# Side-chain substitutions in a minibinder against a Clostridium sigma factor

The site posed a problem of mixed chemistry: a binder had to cover nonpolar patches on several helices while accommodating the charged side chains among them. The target was an ECF subfamily RNA polymerase sigma-24 subunit from Clostridium, and the binder had 76 residues and two helices. All structures and binding effects were a model's estimates, not measurements.

Target sequence: MINKGNFIRGLKNSDPKALDFIIEQYSNLIFKVAYSVLRNRELTEECMNDVFLKIWDNAKYFNKDSGQFTKWIMVMTKYTAIDLLRKEVRQPDKVDISSIEIGDTNNLDESLSHKEKLIEVEKEINNMRPLDKEIFLRRFYLGQDTKEISKNIGISEKLINLKVFRGRKRLREKLINKGC

Starting binder, the first lead: MRERLRLRFSPELKEEVARFFMELFKIVYRALEEAEKSGGSREEVEDAFDALLSLLVFYYVFRQMFEAYQRRRRRQ

Folding the sequences together gives this model.
Amino acid sequence: MINKGNFIRGLKNSDPKALDFIIEQYSNLIFKVAYSVLRNRELTEECMNDVFLKIWDNAKYFNKDSGQFTKWIMVMTKYTAIDLLRKEVRQPDKVDISSIEIGDTNNLDESLSHKEKLIEVEKEINNMRPLDKEIFLRRFYLGQDTKEISKNIGISEKLINLKVFRGRKRLREKLINKGC
Amino acid sequence: MRERLRLRFSPELKEEVARFFMELFKIVYRALEEAEKSGGSREEVEDAFDALLSLLVFYYVFRQMFEAYQRRRRRQ
Repeated sequence: MINKGNFIRGLKNSDPKALDFIIEQYSNLIFKVAYSVLRNRELTEECMNDVFLKIWDNAKYFNKDSGQFTKWIMVMTKYTAIDLLRKEVRQPDKVDISSIEIGDTNNLDESLSHKEKLIEVEKEINNMRPLDKEIFLRRFYLGQDTKEISKNIGISEKLINLKVFRGRKRLREKLINKGC
Repeated sequence: MRERLRLRFSPELKEEVARFFMELFKIVYRALEEAEKSGGSREEVEDAFDALLSLLVFYYVFRQMFEAYQRRRRRQ
């Protein structure tokens, strides 16, 4: 039986009843956060579906505290809603300074260069050892600090700091040519 | 439940999400370059780089979710 005390473990074990529980318990919260960004019911429902997919596929990266789960859901919902809003508005450069300078950035060659950097980063993350990847995702996707990661996976803070430092350094080298 | 999830994760959404992340990447990458060039606060440079990493890792997770979803669809 899935309940408030065990639904996160059920989710990590791929139990569909855990997802059903999350839909029942969190749909109102997810709706409110998404609607605050999207102001559109159809887009909000689309966002909610995307969030539940993210929860289902990424639960293995989540720690054990239900309060932290709520924060995780809110962050995912906000970013998912922002992405859908950008699609609906079709204004990728709504950030302040972009309209004048960005008008020149519809340059296809520049866009291809950035695509290559994204591909290299994905490759680097895929090639990380499993422990390194988990630490990296907890730090940069889940926003956990060193103490939280240490508590969740049982590795010393010093080792976590070293692995984060090394991973950051490798990705920096891929994103920024070291010629400078 | 499953029907609701399946209808919302289309190839068109994948392309639009990718385009959105590309635009954000360009903005954040330029901000990082400017922070490094100015020789400004070390905290500013590190914060900008961490923002860039968080964006890239978020995109990475999105791609993993999309690939996992497509694999499940093929089993239907």

## Step 1

Isoleucine in place of Met1 and arginine in place of Asp50 were predicted to be detrimental to binding. Position 1 made no lasting contact either way. Asp50, on the binder's second helix, had formed a salt bridge with target Arg168, whereas arginine brought like charges together, the probable cause.

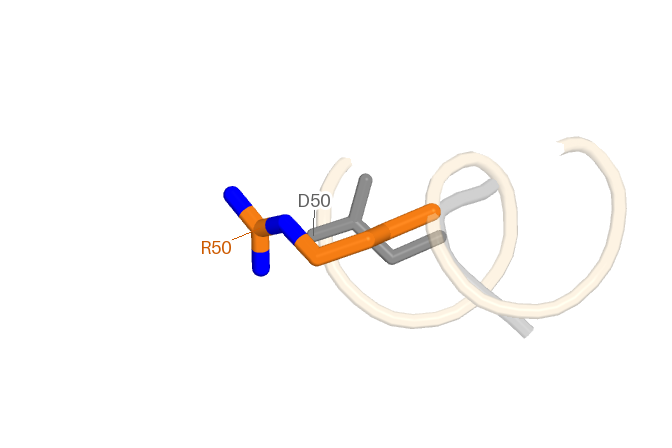
Arginine (orange) in place of Asp50 (gray), with the old binder overlaid on the new pose and no target residue (otherwise blue) near enough to draw. Dashes in these pictures mark polar contacts in a single prediction; the text follows the consensus of the predictions, so the two can differ.

## Step 2

With arginine in place of Glu23, glutamate in place of Phe25, and tryptophan in place of both Ser54 and Phe58, predicted recognition deteriorated. Phe25, on the first helix, had rested against target His114, Lys117, Leu118 and Leu175; glutamate kept only His114, plausibly leaving nonpolar surface uncovered. The tryptophans met target Val75 and Lys78 in a shifted pose.

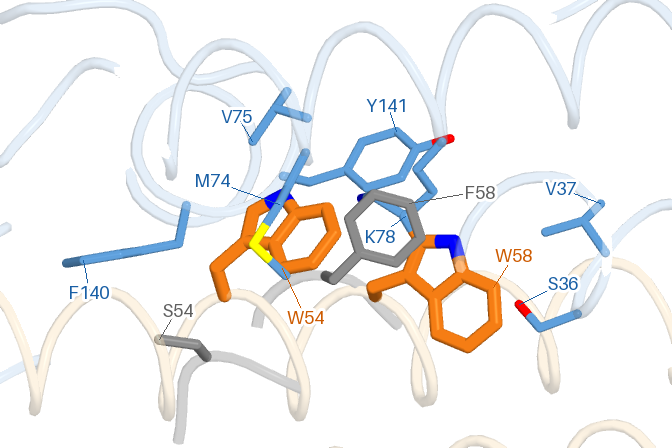
Tryptophans at binder positions 54 and 58, with target Val75, Lys78, Phe140 and Tyr141.

## Step 3

Introducing proline in place of Leu5, leucine in place of Val17 and Val61, and glutamine in place of Glu46 gave looser predicted binding. Neutral glutamine still touched target Arg168 but gave up the salt bridge, a possible cost. Leu61 reached target Leu137 as binder Tyr60 lost it.

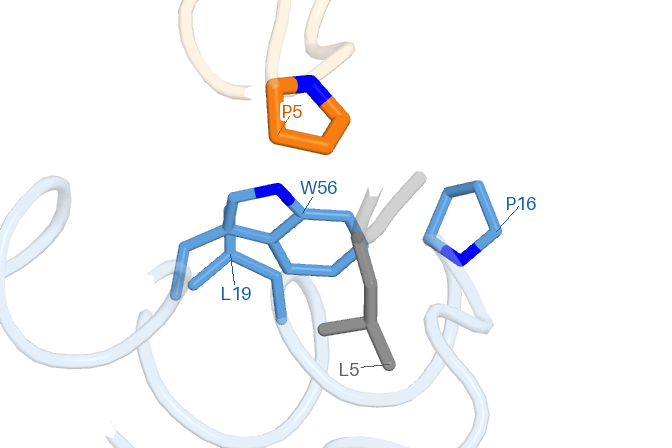
Proline in place of Leu5, with target Pro16, Leu19 and Trp56.

## Step 4

All told, the variant with leucine in place of Phe9, isoleucine in place of Phe20, serine in place of Lys26 and methionine in place of Ser54 was predicted to bind about as well as the current lead, which was retained. Position 20 exchanged target Ile82, Asp83 and Arg86 for Ser36, while Met54 settled against target Tyr79 and Phe140. Gains and losses may have cancelled.

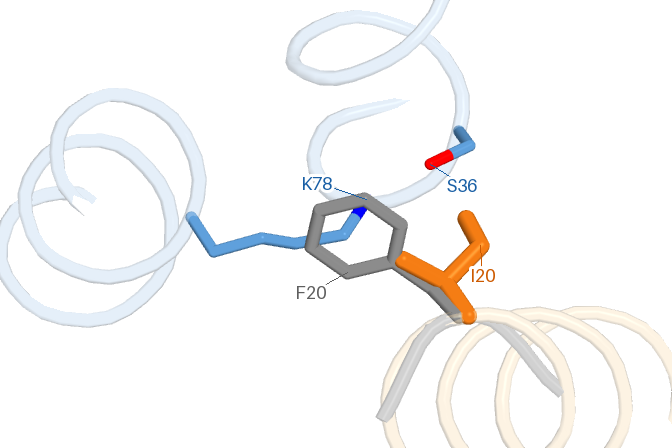
Isoleucine in place of Phe20, with target Ser36 and Lys78.

## Step 5

Leucine in place of Phe49 and Val57, with asparagine in place of Tyr69, weakened the predicted interaction. The Phe49 ring had spanned target Arg168, Arg172 and Leu175, but leucine reached only Arg172, suggesting that a broad face mattered here. Leu57 traded target Tyr141 for Ile125.

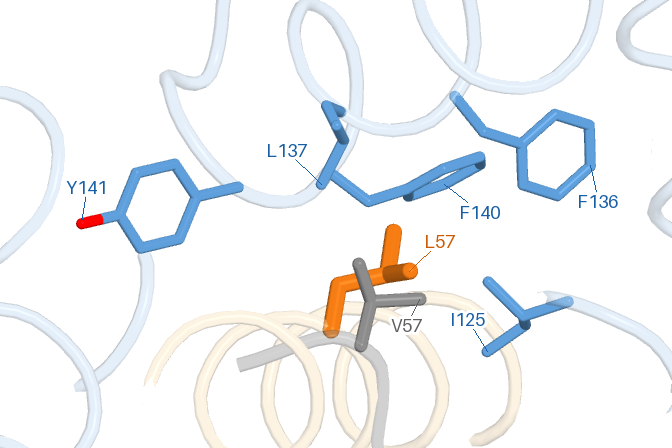
Leucine in place of Val57, with target Ile125, Phe136, Phe140 and Tyr141.

## Step 6

According to the model, glutamine in place of Tyr29 and isoleucine in place of Val61 weakened the interface. Glutamine preserved the hydrogen bond to the backbone of target Leu175 but lost the packing against target Lys117. Binder Phe25 also slipped off target Leu118, and these losses may have outweighed Ile61 reaching target Leu137.

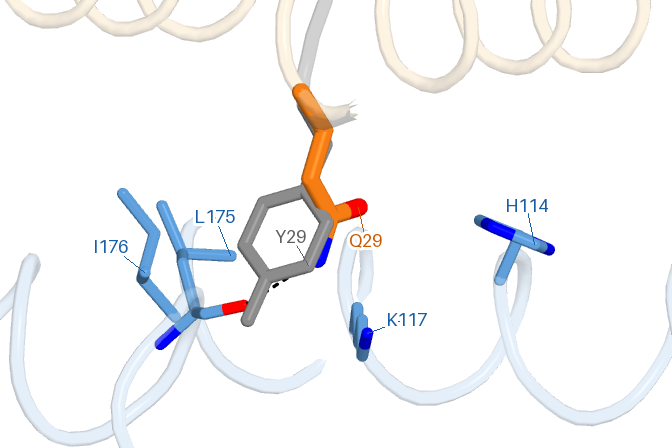
Glutamine in place of Tyr29, with target Lys117 and Leu175.

## Step 7

Applied to the starting binder, glutamate in place of Arg19 and arginine in place of Ala31 were predicted to benefit binding, and this variant became the current lead. Neither original residue had held the target. Arg31 hydrogen-bonded to the backbone of target Ser99, while Glu19 remained free. The pose shifted, bringing binder Phe20 onto target Lys71 and Met74, and binder Phe21 onto Met74, which may explain the gain.

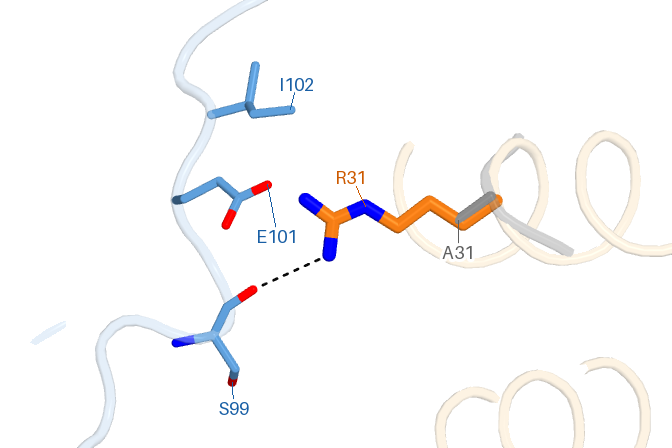
Arginine in place of Ala31, with target Ser99, Glu101 and Ile102.

## Step 8

With aspartate in place of Leu5, histidine in place of Arg6, tyrosine in place of Leu7 and glutamine in place of Phe49, predicted recognition deteriorated sharply. Both leucines, in the binder's N-terminal loop, had touched target Phe31; their replacements did not. Gln49 merely grazed target Arg172, and binder Glu46 lost target Arg168. Damage to separate patches probably compounded.

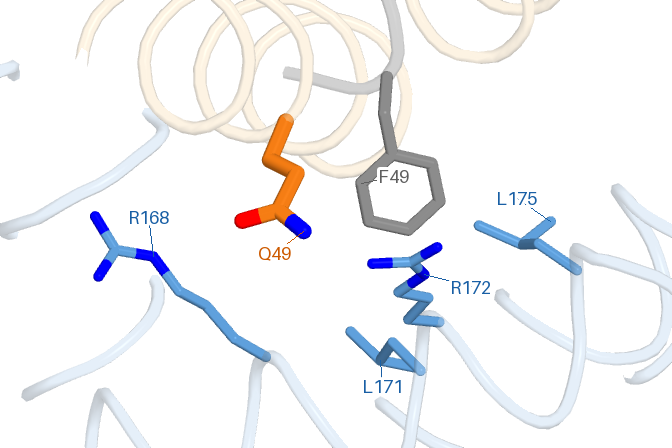
Glutamine in place of Phe49, with target Arg168, Arg172 and Leu175.

## Step 9

Introducing phenylalanine in place of Tyr29 and Leu56, and tryptophan in place of Val57, loosened predicted binding. The new rings touched more of the target, with Trp57 extending to Ile125, Lys133 and Leu137. However, binder Phe20 and Phe21 left target Met74, so the added bulk may have displaced the binder.

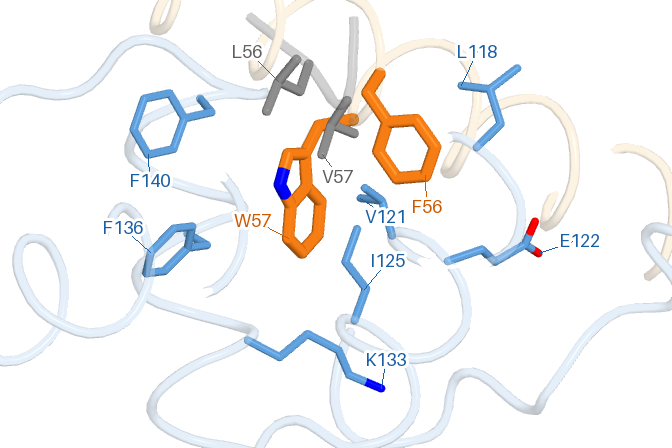
Phenylalanine and tryptophan at binder positions 56 and 57, with target Val121, Ile125, Phe136 and Phe140.

## Step 10

Overall, the variant with glutamate in place of Leu7, isoleucine in place of Leu24 and phenylalanine in place of Tyr29 was predicted to bind more weakly. These positions lost target Phe31, Ile100 and Lys117, respectively, and the Met74 contacts again disappeared. No single substitution could be held responsible.

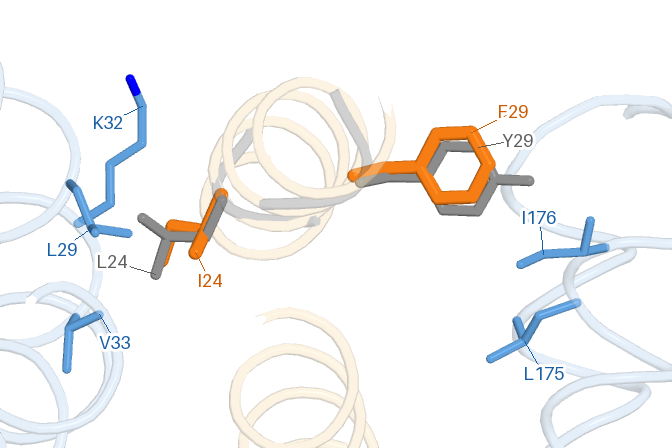
Phenylalanine and isoleucine at binder positions 29 and 24, with target Leu29, Lys32, Leu175 and Ile176.

## Step 11

Aspartate in place of both Glu3 and Phe21 weakened the predicted interaction. Position 3 stayed clear of the target. Phe21 had lain against target Met74, a poor partner for a short, charged side chain; Asp21 lost that contact, as did neighboring Phe20.

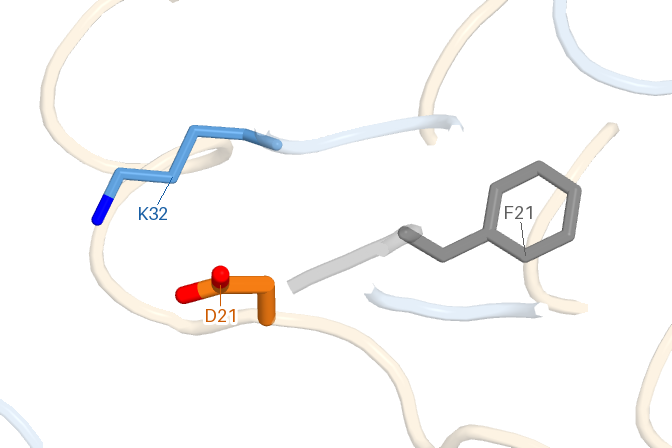
Aspartate in place of Phe21, with target Lys32.

## Step 12

The model indicated that lysine in place of Arg2, glutamine in place of Glu46 and leucine in place of Phe49 weakened the interface. Gln46 forfeited salt bridges to target Arg168 and Arg172, and Leu49 fell short of target Leu175. This echoed steps 3 and 5, suggesting that the arginine patch preferred an acid beside a ring.

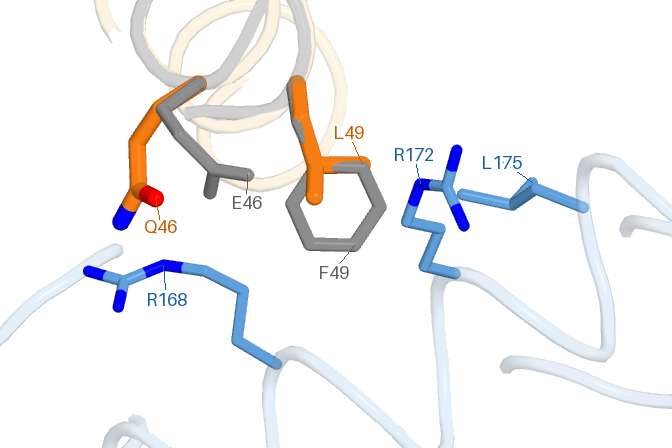
Glutamine and leucine at binder positions 46 and 49, with target Arg168, Arg172 and Leu175.

## Step 13

Arginine in place of Glu3, leucine in place of Phe20, valine in place of Asp50 and serine in place of Tyr59 were predicted to be severely detrimental. The model could not place this variant reliably, so its contacts were unknown. In the current lead, Phe20 had touched target Lys71 and Met74, Asp50 had paired with target Arg168, and Tyr59 had covered target Leu118.

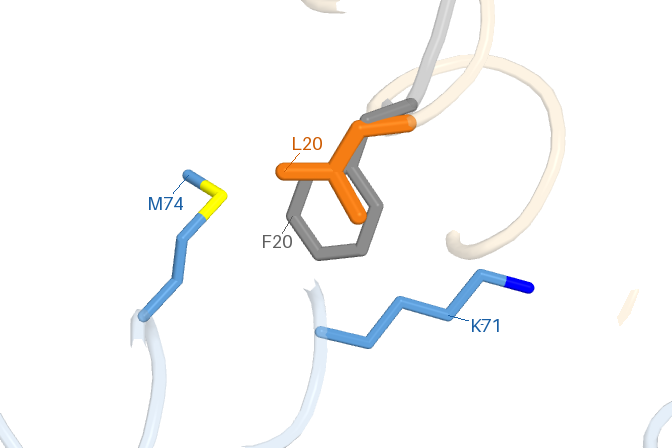
Leucine in place of Phe20, overlaid on the earlier pose, with target Lys71 and Met74.

## Step 14

With phenylalanine in place of Met22, methionine in place of Leu24 and Ser54, and lysine in place of Ala51, predicted recognition improved, and all four were carried forward. Phe22 lay across target Ser111, His114 and Lys115, giving up Leu118. Met24 kept target Ile100, and Lys51 stayed free. Met54 replaced a hydrogen bond to the backbone of target Phe140 with packing on that residue. Added nonpolar contact may have helped, although Met54 had also featured in the neutral step 4.

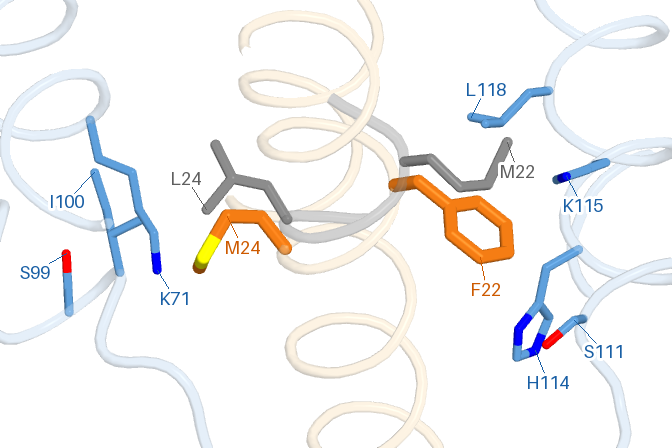
Phenylalanine and methionine at binder positions 22 and 24, with target Ile100, Ser111, His114 and Lys115.

## Step 15

Introducing leucine in place of Phe9, tyrosine in place of Phe22 and alanine in place of Val57 tightened predicted binding, giving a new current lead. Leu9 traded target Lys32 for Asn28, and Tyr22 recovered target Leu118. Ala57 kept target Phe140 and Tyr141 while binder Leu53 took over Phe136. Since larger residues at 57 had accompanied losses, a small one may have allowed closer seating.

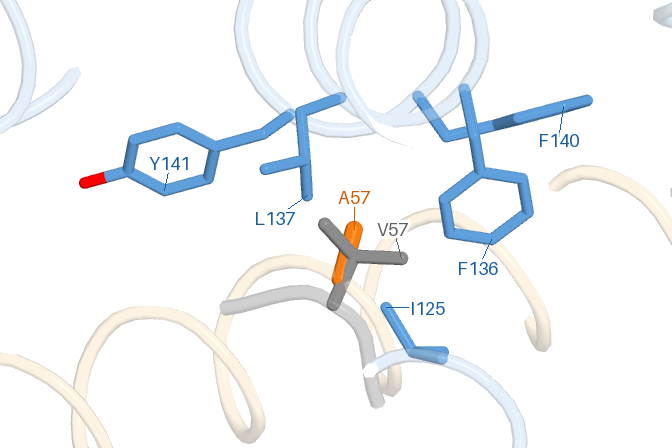
Alanine in place of Val57, with target Phe136, Phe140 and Tyr141.

## Step 16

All told, the variant with tryptophan in place of Phe25 and Glu46, methionine in place of Leu53 and histidine in place of Gln64 was expected to bind more weakly. Trp25 lost target His114, and binder Leu56 lost target Leu175. Trp46 took up target Arg168 as position 53 left it, and His64 hydrogen-bonded to target Glu122. These mixed changes offered no clear explanation.

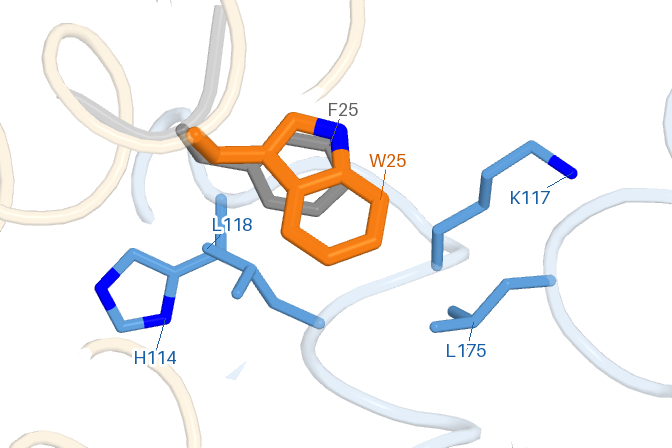
Tryptophan in place of Phe25, with target His114, Lys117, Leu118 and Leu175.

## Step 17

Asparagine in place of Arg4, glutamine in place of Glu16 and histidine in place of Arg31 weakened the predicted interaction. Glu16 had formed a salt bridge with target Lys4 and a hydrogen bond with target Thr70; glutamine made neither. Binder Arg8 and Leu9 also left target Asn28, suggesting that the charge had helped secure this end.

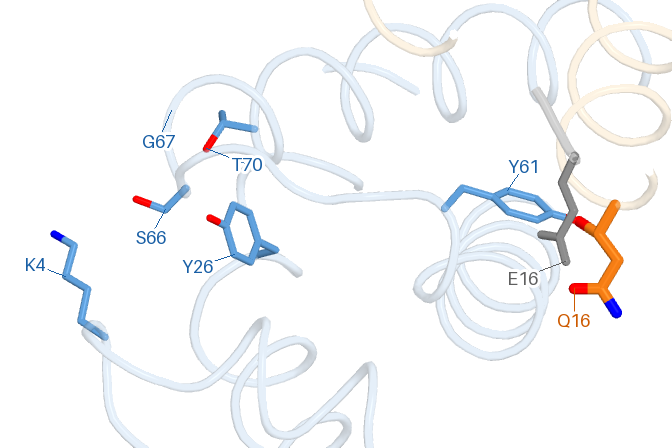
Glutamine in place of Glu16, with target Lys4 and Thr70.

## Step 18

In the model, valine in place of Phe20, isoleucine in place of Leu56, histidine in place of Phe58 and leucine in place of Arg73 weakened the interface. Val20 lost target Lys71, Met74 and Val75, while His58 lost target Val33, Met74 and Lys78, keeping only Tyr141. Ile56 preserved its partners, so uncovering the Met74 patch was the likelier cause.

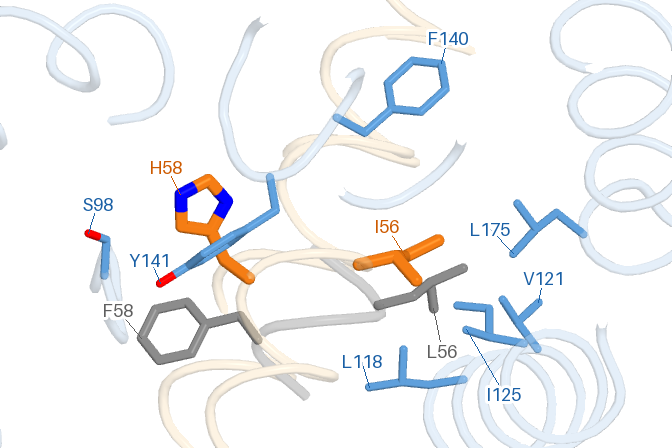
Histidine and isoleucine at binder positions 58 and 56, with target Val121, Tyr141 and Leu175.

## The final design and the target's preferences

The best design came from step 15 and combined the substitutions of steps 7, 14 and 15. Its interface was modelled with confidence, and its predicted binding far exceeded that of the start.

Final sequence: MRERLRLRLSPELKEEVAEFFYEMFKIVYRRLEEAEKSGGSREEVEDAFDKLLMLLAFYYVFRQMFEAYQRRRRRQ

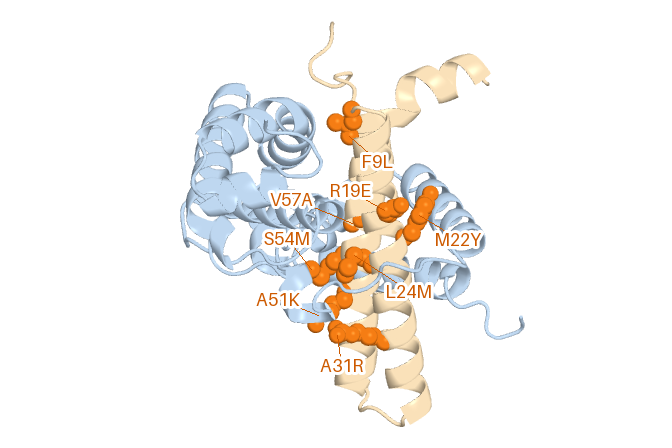
The final complex, with the target pale blue, the binder pale orange and side chains differing from the start as orange spheres.

Substitutions were always grouped, so individual preferences remained inferences. The predictions favored aromatic rings at binder positions 20, 21 and 58 around target Met74, at 22 and 25 near target Leu118, and at 49 across target Arg168 and Arg172. They favored acids at binder positions 16 and 50, facing target Lys4 and Arg168, and retention of Glu46 and Tyr29. Binder Leu53, Met54 and a small Ala57 covered target Phe140, while Tyr60, never varied, hydrogen-bonded to target Asn126 and Lys133.

The predictions disfavored positive charge opposite target Arg168, neutralizing those acids, replacing the rings with small or polar side chains, and extra bulk at binder positions 56 and 57.